The surface this antibody Fv covers on the carbohydrate-binding domain-containing protein of Salmonella enterica consists of neighboring strands, a patch of hydrophobic side chains and a glycine-rich loop. Every structure and outcome described here is a computed view of that interface, with no laboratory measurement behind it.

Target sequence: FINAAINISNGSLNITNNGAAVLSDSNVTVSGGNISIVSGAGKADLTNATLNSSSGAVSVTAQNGDLTLGAGNISAANNITLNASGKADLTNGTLNSSSGAVSVMAQGGDFLLGAGNG

Starting design: VH: QVQLVQSGAEVKKPGSSVKVSCKASGGSIKVYLISWVRQAPGQGLEWMGWILPILGDTNYAQKFQGRVIITADESSNTAYMELNSLKSEDTAVYYCAKMLTSSVGGMILHGPTTPDIWGQGTMVTVSS VL: DIVLTQTPLSLPVSLGDQASISCRSSQSLVYSGGNNLLHWYLQKPGQSPKLLIYKASNRFSGVPDRFSGSGSGTDFTLKISRVEAEDLGVYFCSQSTPPYPYTFGAGTKLELK

Predicted structure:
Amino acid sequence: FINAAINISNGSLNITNNGAAVLSDSNVTVSGGNISIVSGAGKADLTNATLNSSSGAVSVTAQNGDLTLGAGNISAANNITLNASGKADLTNGTLNSSSGAVSVMAQGGDFLLGAGNG
Amino acid sequence: QVQLVQSGAEVKKPGSSVKVSCKASGGSIKVYLISWVRQAPGQGLEWMGWILPILGDTNYAQKFQGRVIITADESSNTAYMELNSLKSEDTAVYYCAKMLTSSVGGMILHGPTTPDIWGQGTMVTVSS
Amino acid sequence: DIVLTQTPLSLPVSLGDQASISCRSSQSLVYSGGNNLLHWYLQKPGQSPKLLIYKASNRFSGVPDRFSGSGSGTDFTLKISRVEAEDLGVYFCSQSTPPYPYTFGAGTKLELK
């Protein structure tokens, strides 16, 4: 999903792909549930993506690859969790949870943090 | 200050199981990467596995795969390590430990790091 | 598994001496980004290990500046510039380089002559 717009008003969005999960430049809004994205054998690419779960959590997992947020934005009412088996590129990205925790895991690589990352 | 307090010493027979608890204070266990490490008497340290409760994610050393179960209960702020099919060679002090993390702008980052806060240890003795 | 070999296994000192402990890894511990994932601990009898140095050379919070770590790749050194009584115990190196498992050295006992 590149440059896609997805709106779900009742329920969760679950994306599982055996390869890479590419949502670059996409706008995803879920108001009744969670956003869950899993890439199996490739990267999770959220470059310039906007993910918003207004009542739930956002989870993105790259099981065998890097995770790239870049200048993307993730907002959730609850927890935001990013899990990369490789590196996590958070350069110029924004992660905002109104009532939960923000956790990023990159056990096989580094974190890339841009200037002004909060 | 984060502190980890473990359950008391246990004496077990071969073939049985043990479940050691590790209660956190001074912070929420859900965002900690918690490792379990054991030390047999007079021996070095041996990493067993870890859990990150907010993800529900675990990783076990291959040596313990199939015998160890690491869990966490966020409501009691407690992590657990269960070791099954105990043998005399499992006699050791078992430690839980919080992995060193970094925090940037309220984000908690879990890279490859090392334990910084350790529980007091739980002696498990396996004898017939 | 990555094997960490410490030398010496026993290091007798007098208080005020400089002490030097070596840790050699069977594989490079260089992590993506150039950091070396080699760490140092002190364990006193009956106590849990205490972190001294992480990523080869970074002193953990509250650790006195008489402790320093150095080295890269496969060869690492912990130095104590002036040994104090509270420094006595067993020193372990450890590594956290992917892939698992994390491993530890066998230890070096720092003890009075």

Residues are numbered sequentially along each chain, without an antibody numbering scheme. At the start, the heavy-chain CDR-H3 pairs backbone to backbone with the target strand running from V102 to A106. CDR-H2 lies over target N79, T81, N83, S103 and M105, and the light chain meets the target loop from Q107 to D110. Each design is compared with the baseline, the best design up to that point.

## Design 1: heavy-chain 107

With heavy-chain M107→L, predicted association is strongly disfavored relative to the baseline. The CDR-H3 methionine rests against target L90, L95 and V102, whereas the leucine variant cannot be placed reliably. Leucine is also hydrophobic but shorter and branched, so this patch may need methionine's reach and flexibility.

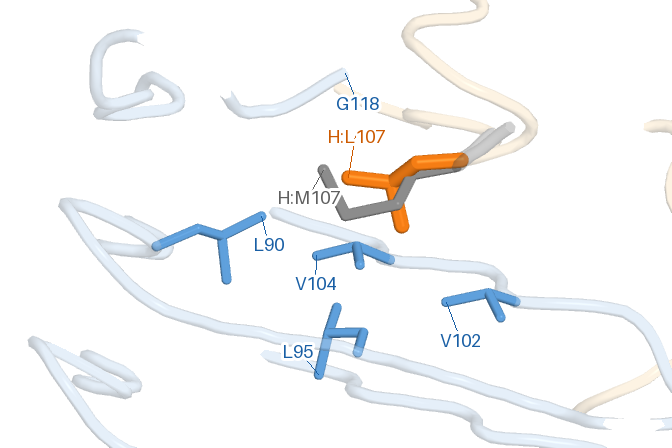
Heavy-chain M107→L near target L90, L95 and V102, with the old side chain gray, the new one orange and target residues blue. Each close-up shows one of several predicted models, with close polar atoms joined by dashes; the text follows the consensus of the predictions, so the two can differ.

## Design 2: heavy-chain 52 and light-chain 32

The binder is altered by heavy-chain L52→I + light-chain S32→R, and its predicted grip loosens sharply. In the baseline, heavy-chain L52 touches target M105 and light-chain S32 sits against target D110. Arginine might seem a natural partner for that aspartate, but no dependable binding arrangement emerges, and either mutation could be responsible.

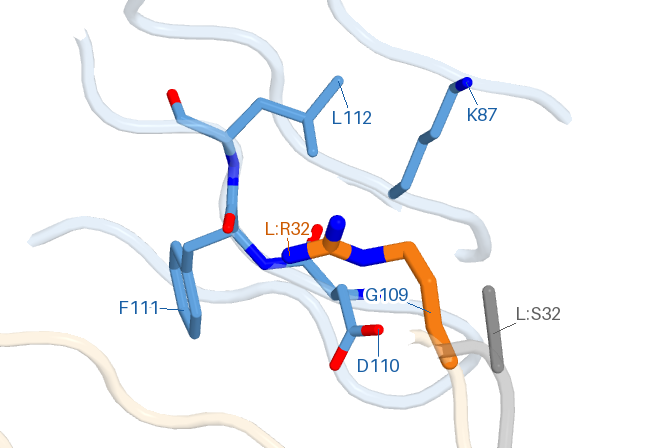
Light-chain S32→R near target K87, D110 and F111, with the variant laid onto the earlier design's pose.

## Design 3: heavy-chain 54 and 108

Heavy-chain I54→V + I108→S greatly lowers predicted affinity. Heavy-chain I54 covers target N79, T81 and S103, while heavy-chain I108 forms backbone hydrogen bonds with target V102 and V104. The variant's position is uncertain. Valine offers less surface and serine is a weaker strand former than isoleucine, so both are plausible causes.

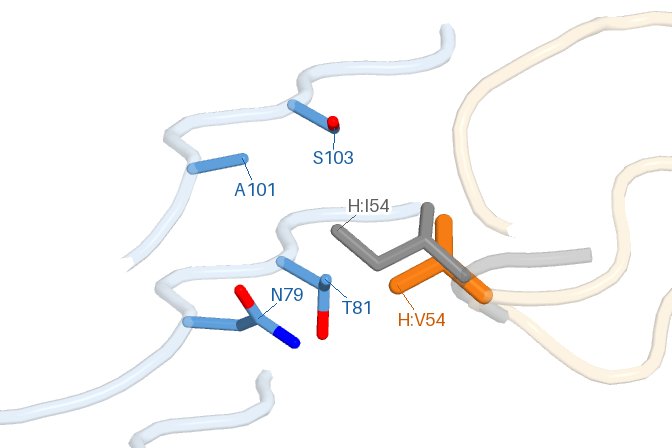
Heavy-chain I54→V near target N79, T81 and S103.

## Design 4: heavy-chain 112 and 113

For the binder carrying heavy-chain P112→G + T113→G, modelled association is favored over the baseline. The proline leans on target Q107, and the glycine replacing it forms a backbone-to-backbone hydrogen bond with that residue. Unlike proline, glycine has an amide hydrogen and great freedom of conformation, which may let the loop settle here. Position 113 makes no lasting contact before or after, though it could contribute flexibility.

Light-chain Y100 now lies against target Q107, while heavy-chain H110 and G111 lose their hydrogen bonds to it and heavy-chain L52 leaves target M105. Both glycines are carried forward.

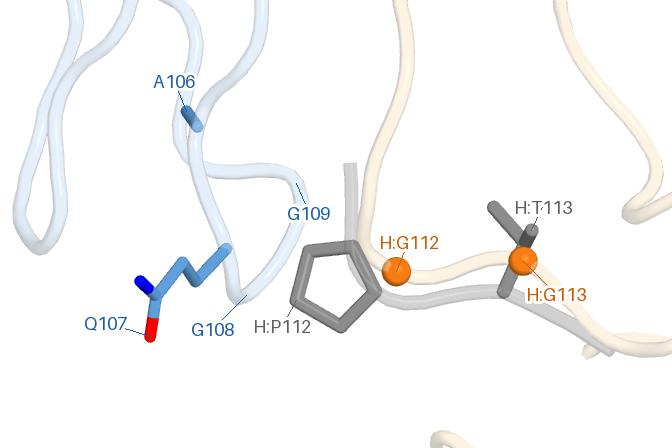
Heavy-chain P112→G + T113→G beside target A106, Q107, G108 and G109.

## Design 5: heavy-chain 107 and 112

Heavy-chain M107→F + G112→E leaves the computed grip much looser. Phenylalanine still meets target L90, L95 and V102 but lacks the baseline methionine's contact with target N117. Glutamate gives up the backbone bond to target Q107 and only grazes G108 and G109. The binder shifts on the target, perhaps to accommodate one or both larger side chains.

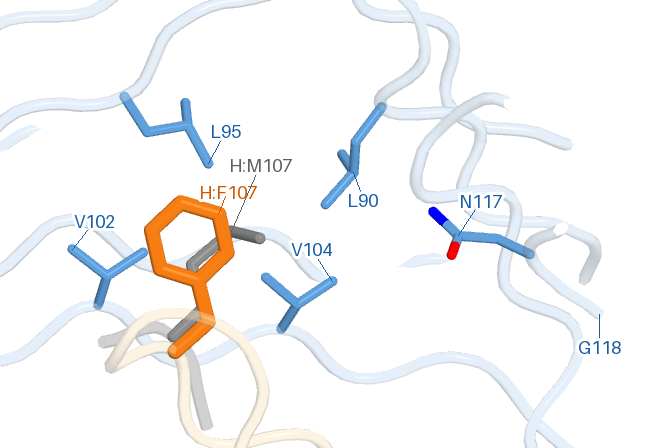
Heavy-chain M107→F near target L90, L95, V102 and N117.

## Design 6: heavy-chain 112 and light-chain 100

Against the baseline, heavy-chain G112→Q + light-chain Y100→Q sharply lowers expected affinity. Target Q107 loses both the glycine's backbone bond and the tyrosine's packing. The heavy-chain glutamine merely brushes target G109, and the light-chain glutamine finds no stable partner. The two losses cannot be weighed separately.

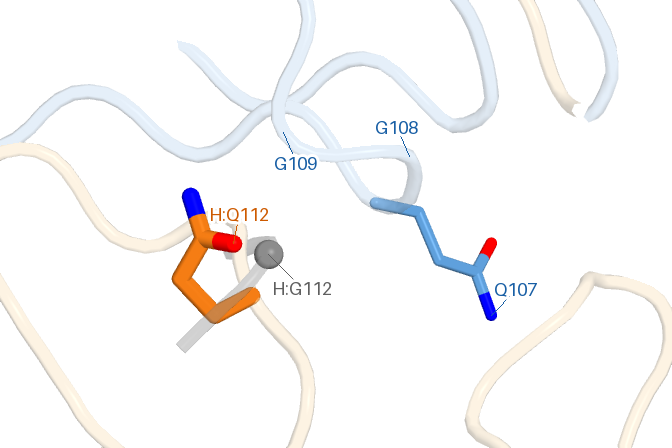
Heavy-chain G112→Q beside target Q107, G108 and G109.

## Design 7: heavy-chain 57

With heavy-chain D57→R, predicted association is disfavored. Arginine keeps the aspartate's hydrogen bond to target N83 and adds packing against it. Elsewhere, however, heavy-chain L33 loses target M105 and light-chain Y100 loses target Q107. The long, positive side chain may preserve its local bond at the expense of the wider fit.

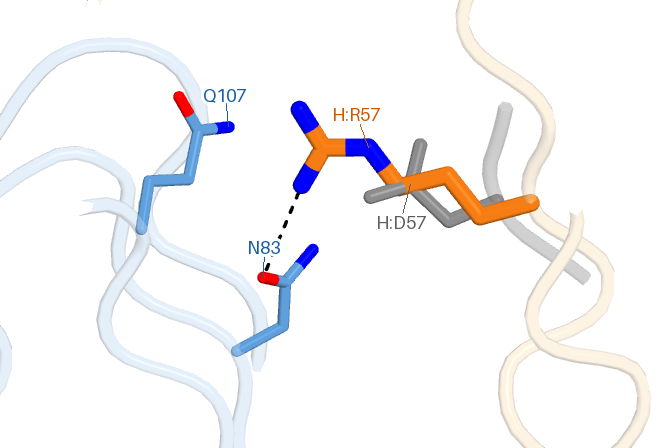
Heavy-chain D57→R with target N83 and Q107.

## Design 8: heavy-chain 55

The binder is altered by heavy-chain L55→H, and its modelled grip tightens. Leucine lies against target T81 and N83. Histidine retains T81, trades N83 for target S103 and V104, and hydrogen-bonds to both the side chain and the backbone of S103. A compact polar ring probably suits this hydroxyl-bearing surface because it can pack and bond at once. This design becomes the baseline.

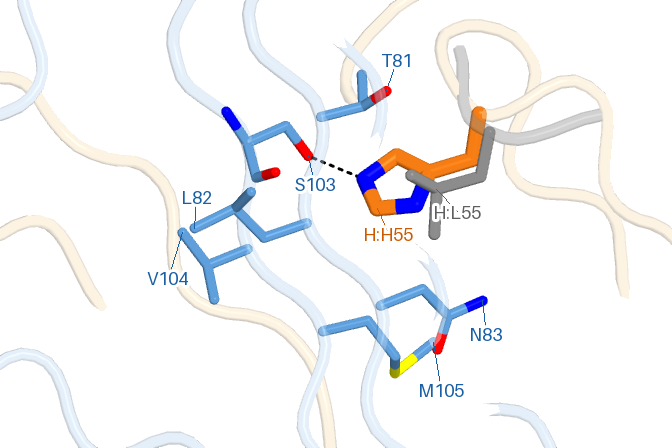
Heavy-chain L55→H near target T81, N83, S103 and V104.

## Design 9: heavy-chain 109 and light-chain 37

Heavy-chain L109→I + light-chain L37→I lowers predicted affinity by a wide margin. Heavy-chain 109 keeps target F111 and L113 but loses target V104, and light-chain 37 loses its faint contact with target G108. Heavy-chain H55 gains target N83, and heavy-chain M107 exchanges target N117 for V104. The bond between heavy-chain G112 and target Q107 also disappears, suggesting that branching closer to the backbone, at either site, disturbs the seating of CDR-H3.

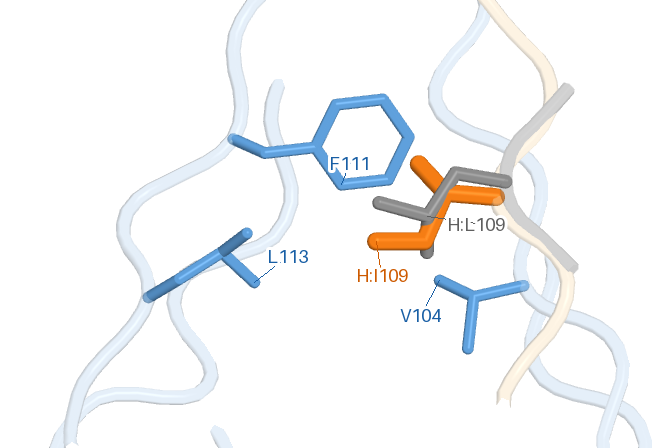
Heavy-chain L109→I near target V104, F111 and L113.

## Design 10: heavy-chain 55

For the binder carrying heavy-chain H55→Y, computed association is less favorable than the baseline's. Tyrosine keeps the bonds to target S103, extends its packing to L82, N83 and M105, and adds hydrogen bonds to the target backbone at L82, V104 and M105. These gains do not explain the result. Heavy-chain L33 does lose target M105, so the larger ring may crowd its surroundings.

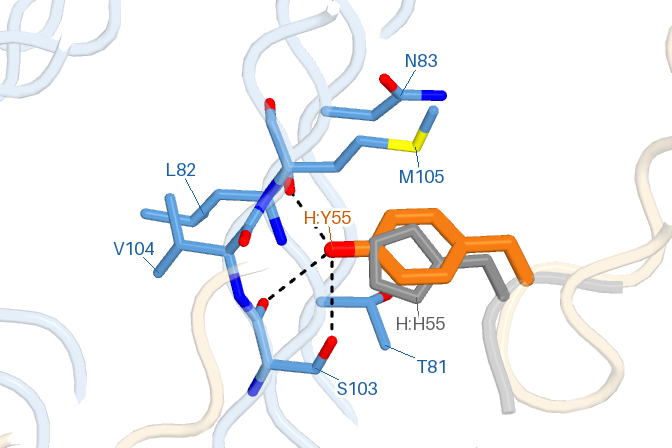
Heavy-chain H55→Y beside target T81 to N83 and S103 to M105.

## Design 11: heavy-chain 30 and light-chain 31

Heavy-chain K30→S + light-chain Y31→S tightens the predicted grip. The lysine only skims target N79, and its replacement has no persistent contact. On the light chain, a tyrosine resting on target G108 gives way to a serine that hydrogen-bonds to target D110, and neighboring light-chain S32 gains a backbone bond to the same aspartate. A small hydroxyl side chain plausibly lets CDR-L1 close around the carboxylate, although neither mutation is tested alone. Both pass into the baseline.

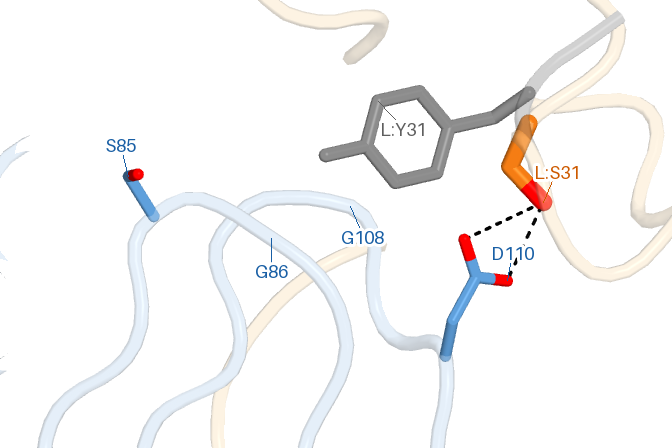
Light-chain Y31→S near target G108 and D110.

## Design 12: heavy-chain 55

Relative to the baseline, heavy-chain H55→P greatly lowers expected affinity. The histidine's bonds to target S103 and its packing along that strand vanish, and proline touches target S59 instead. Heavy-chain I54 leaves target T81 and S103, while heavy-chain D57 bonds to target T61. Proline cannot donate a hydrogen bond and restricts the backbone, which may explain why CDR-H2 ends up displaced.

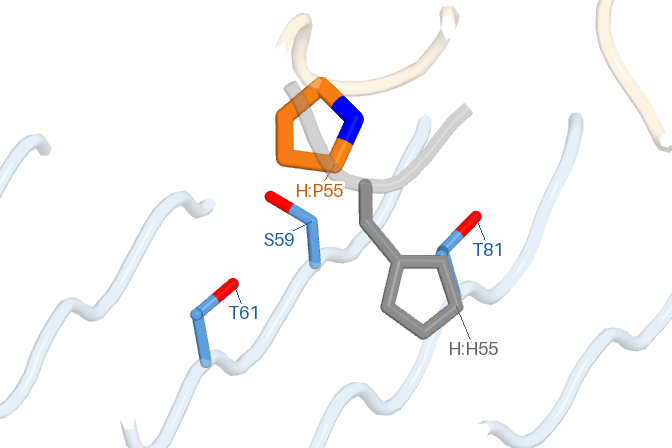
Heavy-chain H55→P with target S59, T61 and T81, the old binder laid onto the new pose.

## Design 13: heavy-chain 54 and 109

With heavy-chain I54→V + L109→V, modelled association is heavily disfavored. In the baseline, these residues cover separate target patches: N79, T81 and S103 for the isoleucine, V104 and F111 for the leucine. Shortening both may leave too little packing, but the variant's placement is too doubtful to show what is lost.

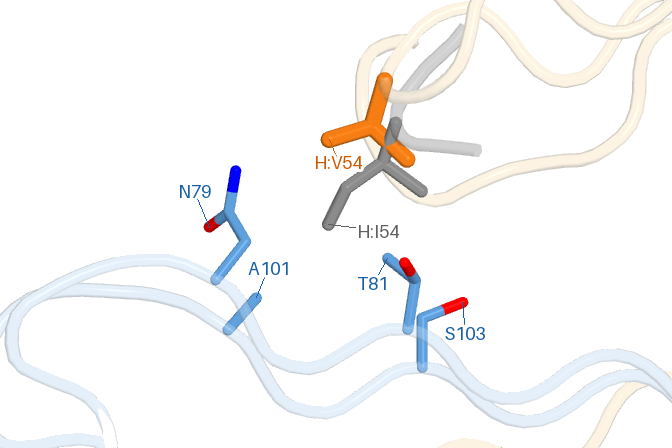
Heavy-chain I54→V near target N79, T81 and S103, with the variant laid onto the earlier design's pose.

## Design 14: light-chain 37 and 99

The binder is altered by light-chain L37→I + P99→L, and its computed grip loosens. Firm contact between position 37 and target G108 becomes marginal, and position 99 loses its slight touch on target Q107. Heavy-chain M107 regains target L95, yet this apparently does not make up for weaker light-chain support of the loop.

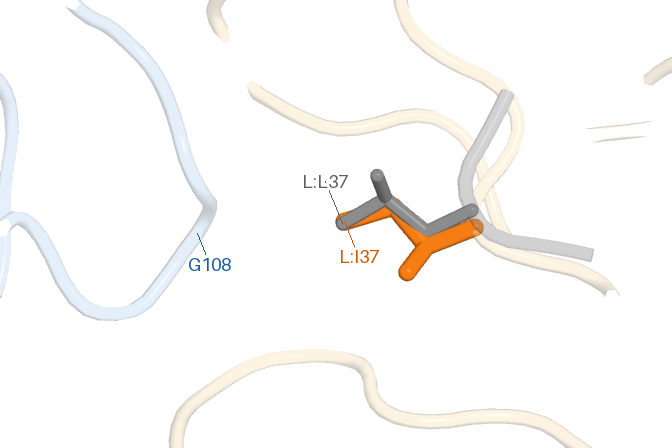
Light-chain L37→I beside target G108.

## Design 15: heavy-chain 111 and light-chain 32

Heavy-chain G111→D + light-chain S32→I steeply lowers predicted affinity. The glycine runs lightly along target M105 to G109, whereas aspartate presses against hydrophobic target F111, an unpromising partner for a charge. Isoleucine loses both of the serine's hydrogen bonds to target D110. Heavy-chain G112 also loses its bond to target Q107, and heavy-chain H55 exchanges target V104 for N83. Either mutation could account for the decline.

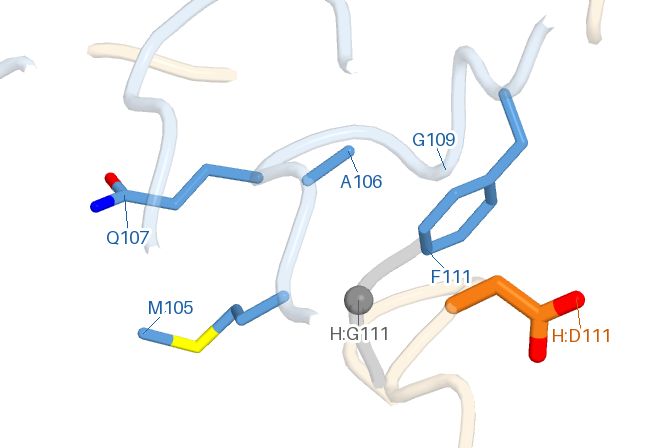
Heavy-chain G111→D near target M105, Q107, G109 and F111.

## What the predictions favor

The best design overall is design 11, which carries heavy-chain K30→S + L55→H + P112→G + T113→G and light-chain Y31→S. It is predicted to bind far better than the starting design, and its interface is modelled with confidence.

Final design: VH: QVQLVQSGAEVKKPGSSVKVSCKASGGSISVYLISWVRQAPGQGLEWMGWILPIHGDTNYAQKFQGRVIITADESSNTAYMELNSLKSEDTAVYYCAKMLTSSVGGMILHGGGTPDIWGQGTMVTVSS VL: DIVLTQTPLSLPVSLGDQASISCRSSQSLVSSGGNNLLHWYLQKPGQSPKLLIYKASNRFSGVPDRFSGSGSGTDFTLKISRVEAEDLGVYFCSQSTPPYPYTFGAGTKLELK

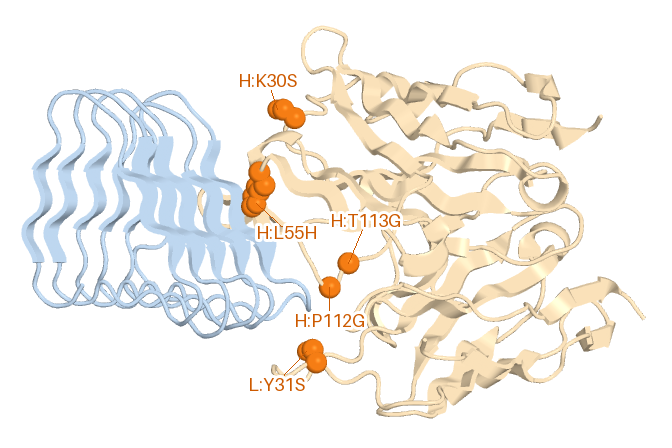
The whole final complex, with the target pale blue, the binder pale orange and side chains that differ from the start as orange spheres.

The predictions favor a CDR-H3 that pairs with the target's backbone, through heavy-chain I108 and H110 along target V102 to A106 and through heavy-chain G112 at target Q107. Beside this pairing, the hydrophobic patch takes a flexible methionine at heavy-chain 107, against target L90 and V102, and a leucine at heavy-chain 109, against target V104 and F111.

Over target T81 and S103, heavy-chain 55 does better as histidine than as leucine, tyrosine or proline. Heavy-chain I54 packs alongside, heavy-chain D57 bonds to target N83, and heavy-chain L33 and W50 cover target M105. The light chain supplies small hydrogen-bonding residues for target D110, through S31, S32 and the backbone of G33, while its L37, P98 and Y100 support target Q107 and G108.

Single mutations argue against leucine at heavy-chain 107 and arginine at heavy-chain 57. Paired mutations, which assign blame less clearly, caution against larger residues at heavy-chain 111 and 112 or light-chain 32, valine at heavy-chain 54, and β-branched residues at heavy-chain 109 or light-chain 37. Extra local contacts do not ensure better predicted binding when the surrounding fit is disturbed.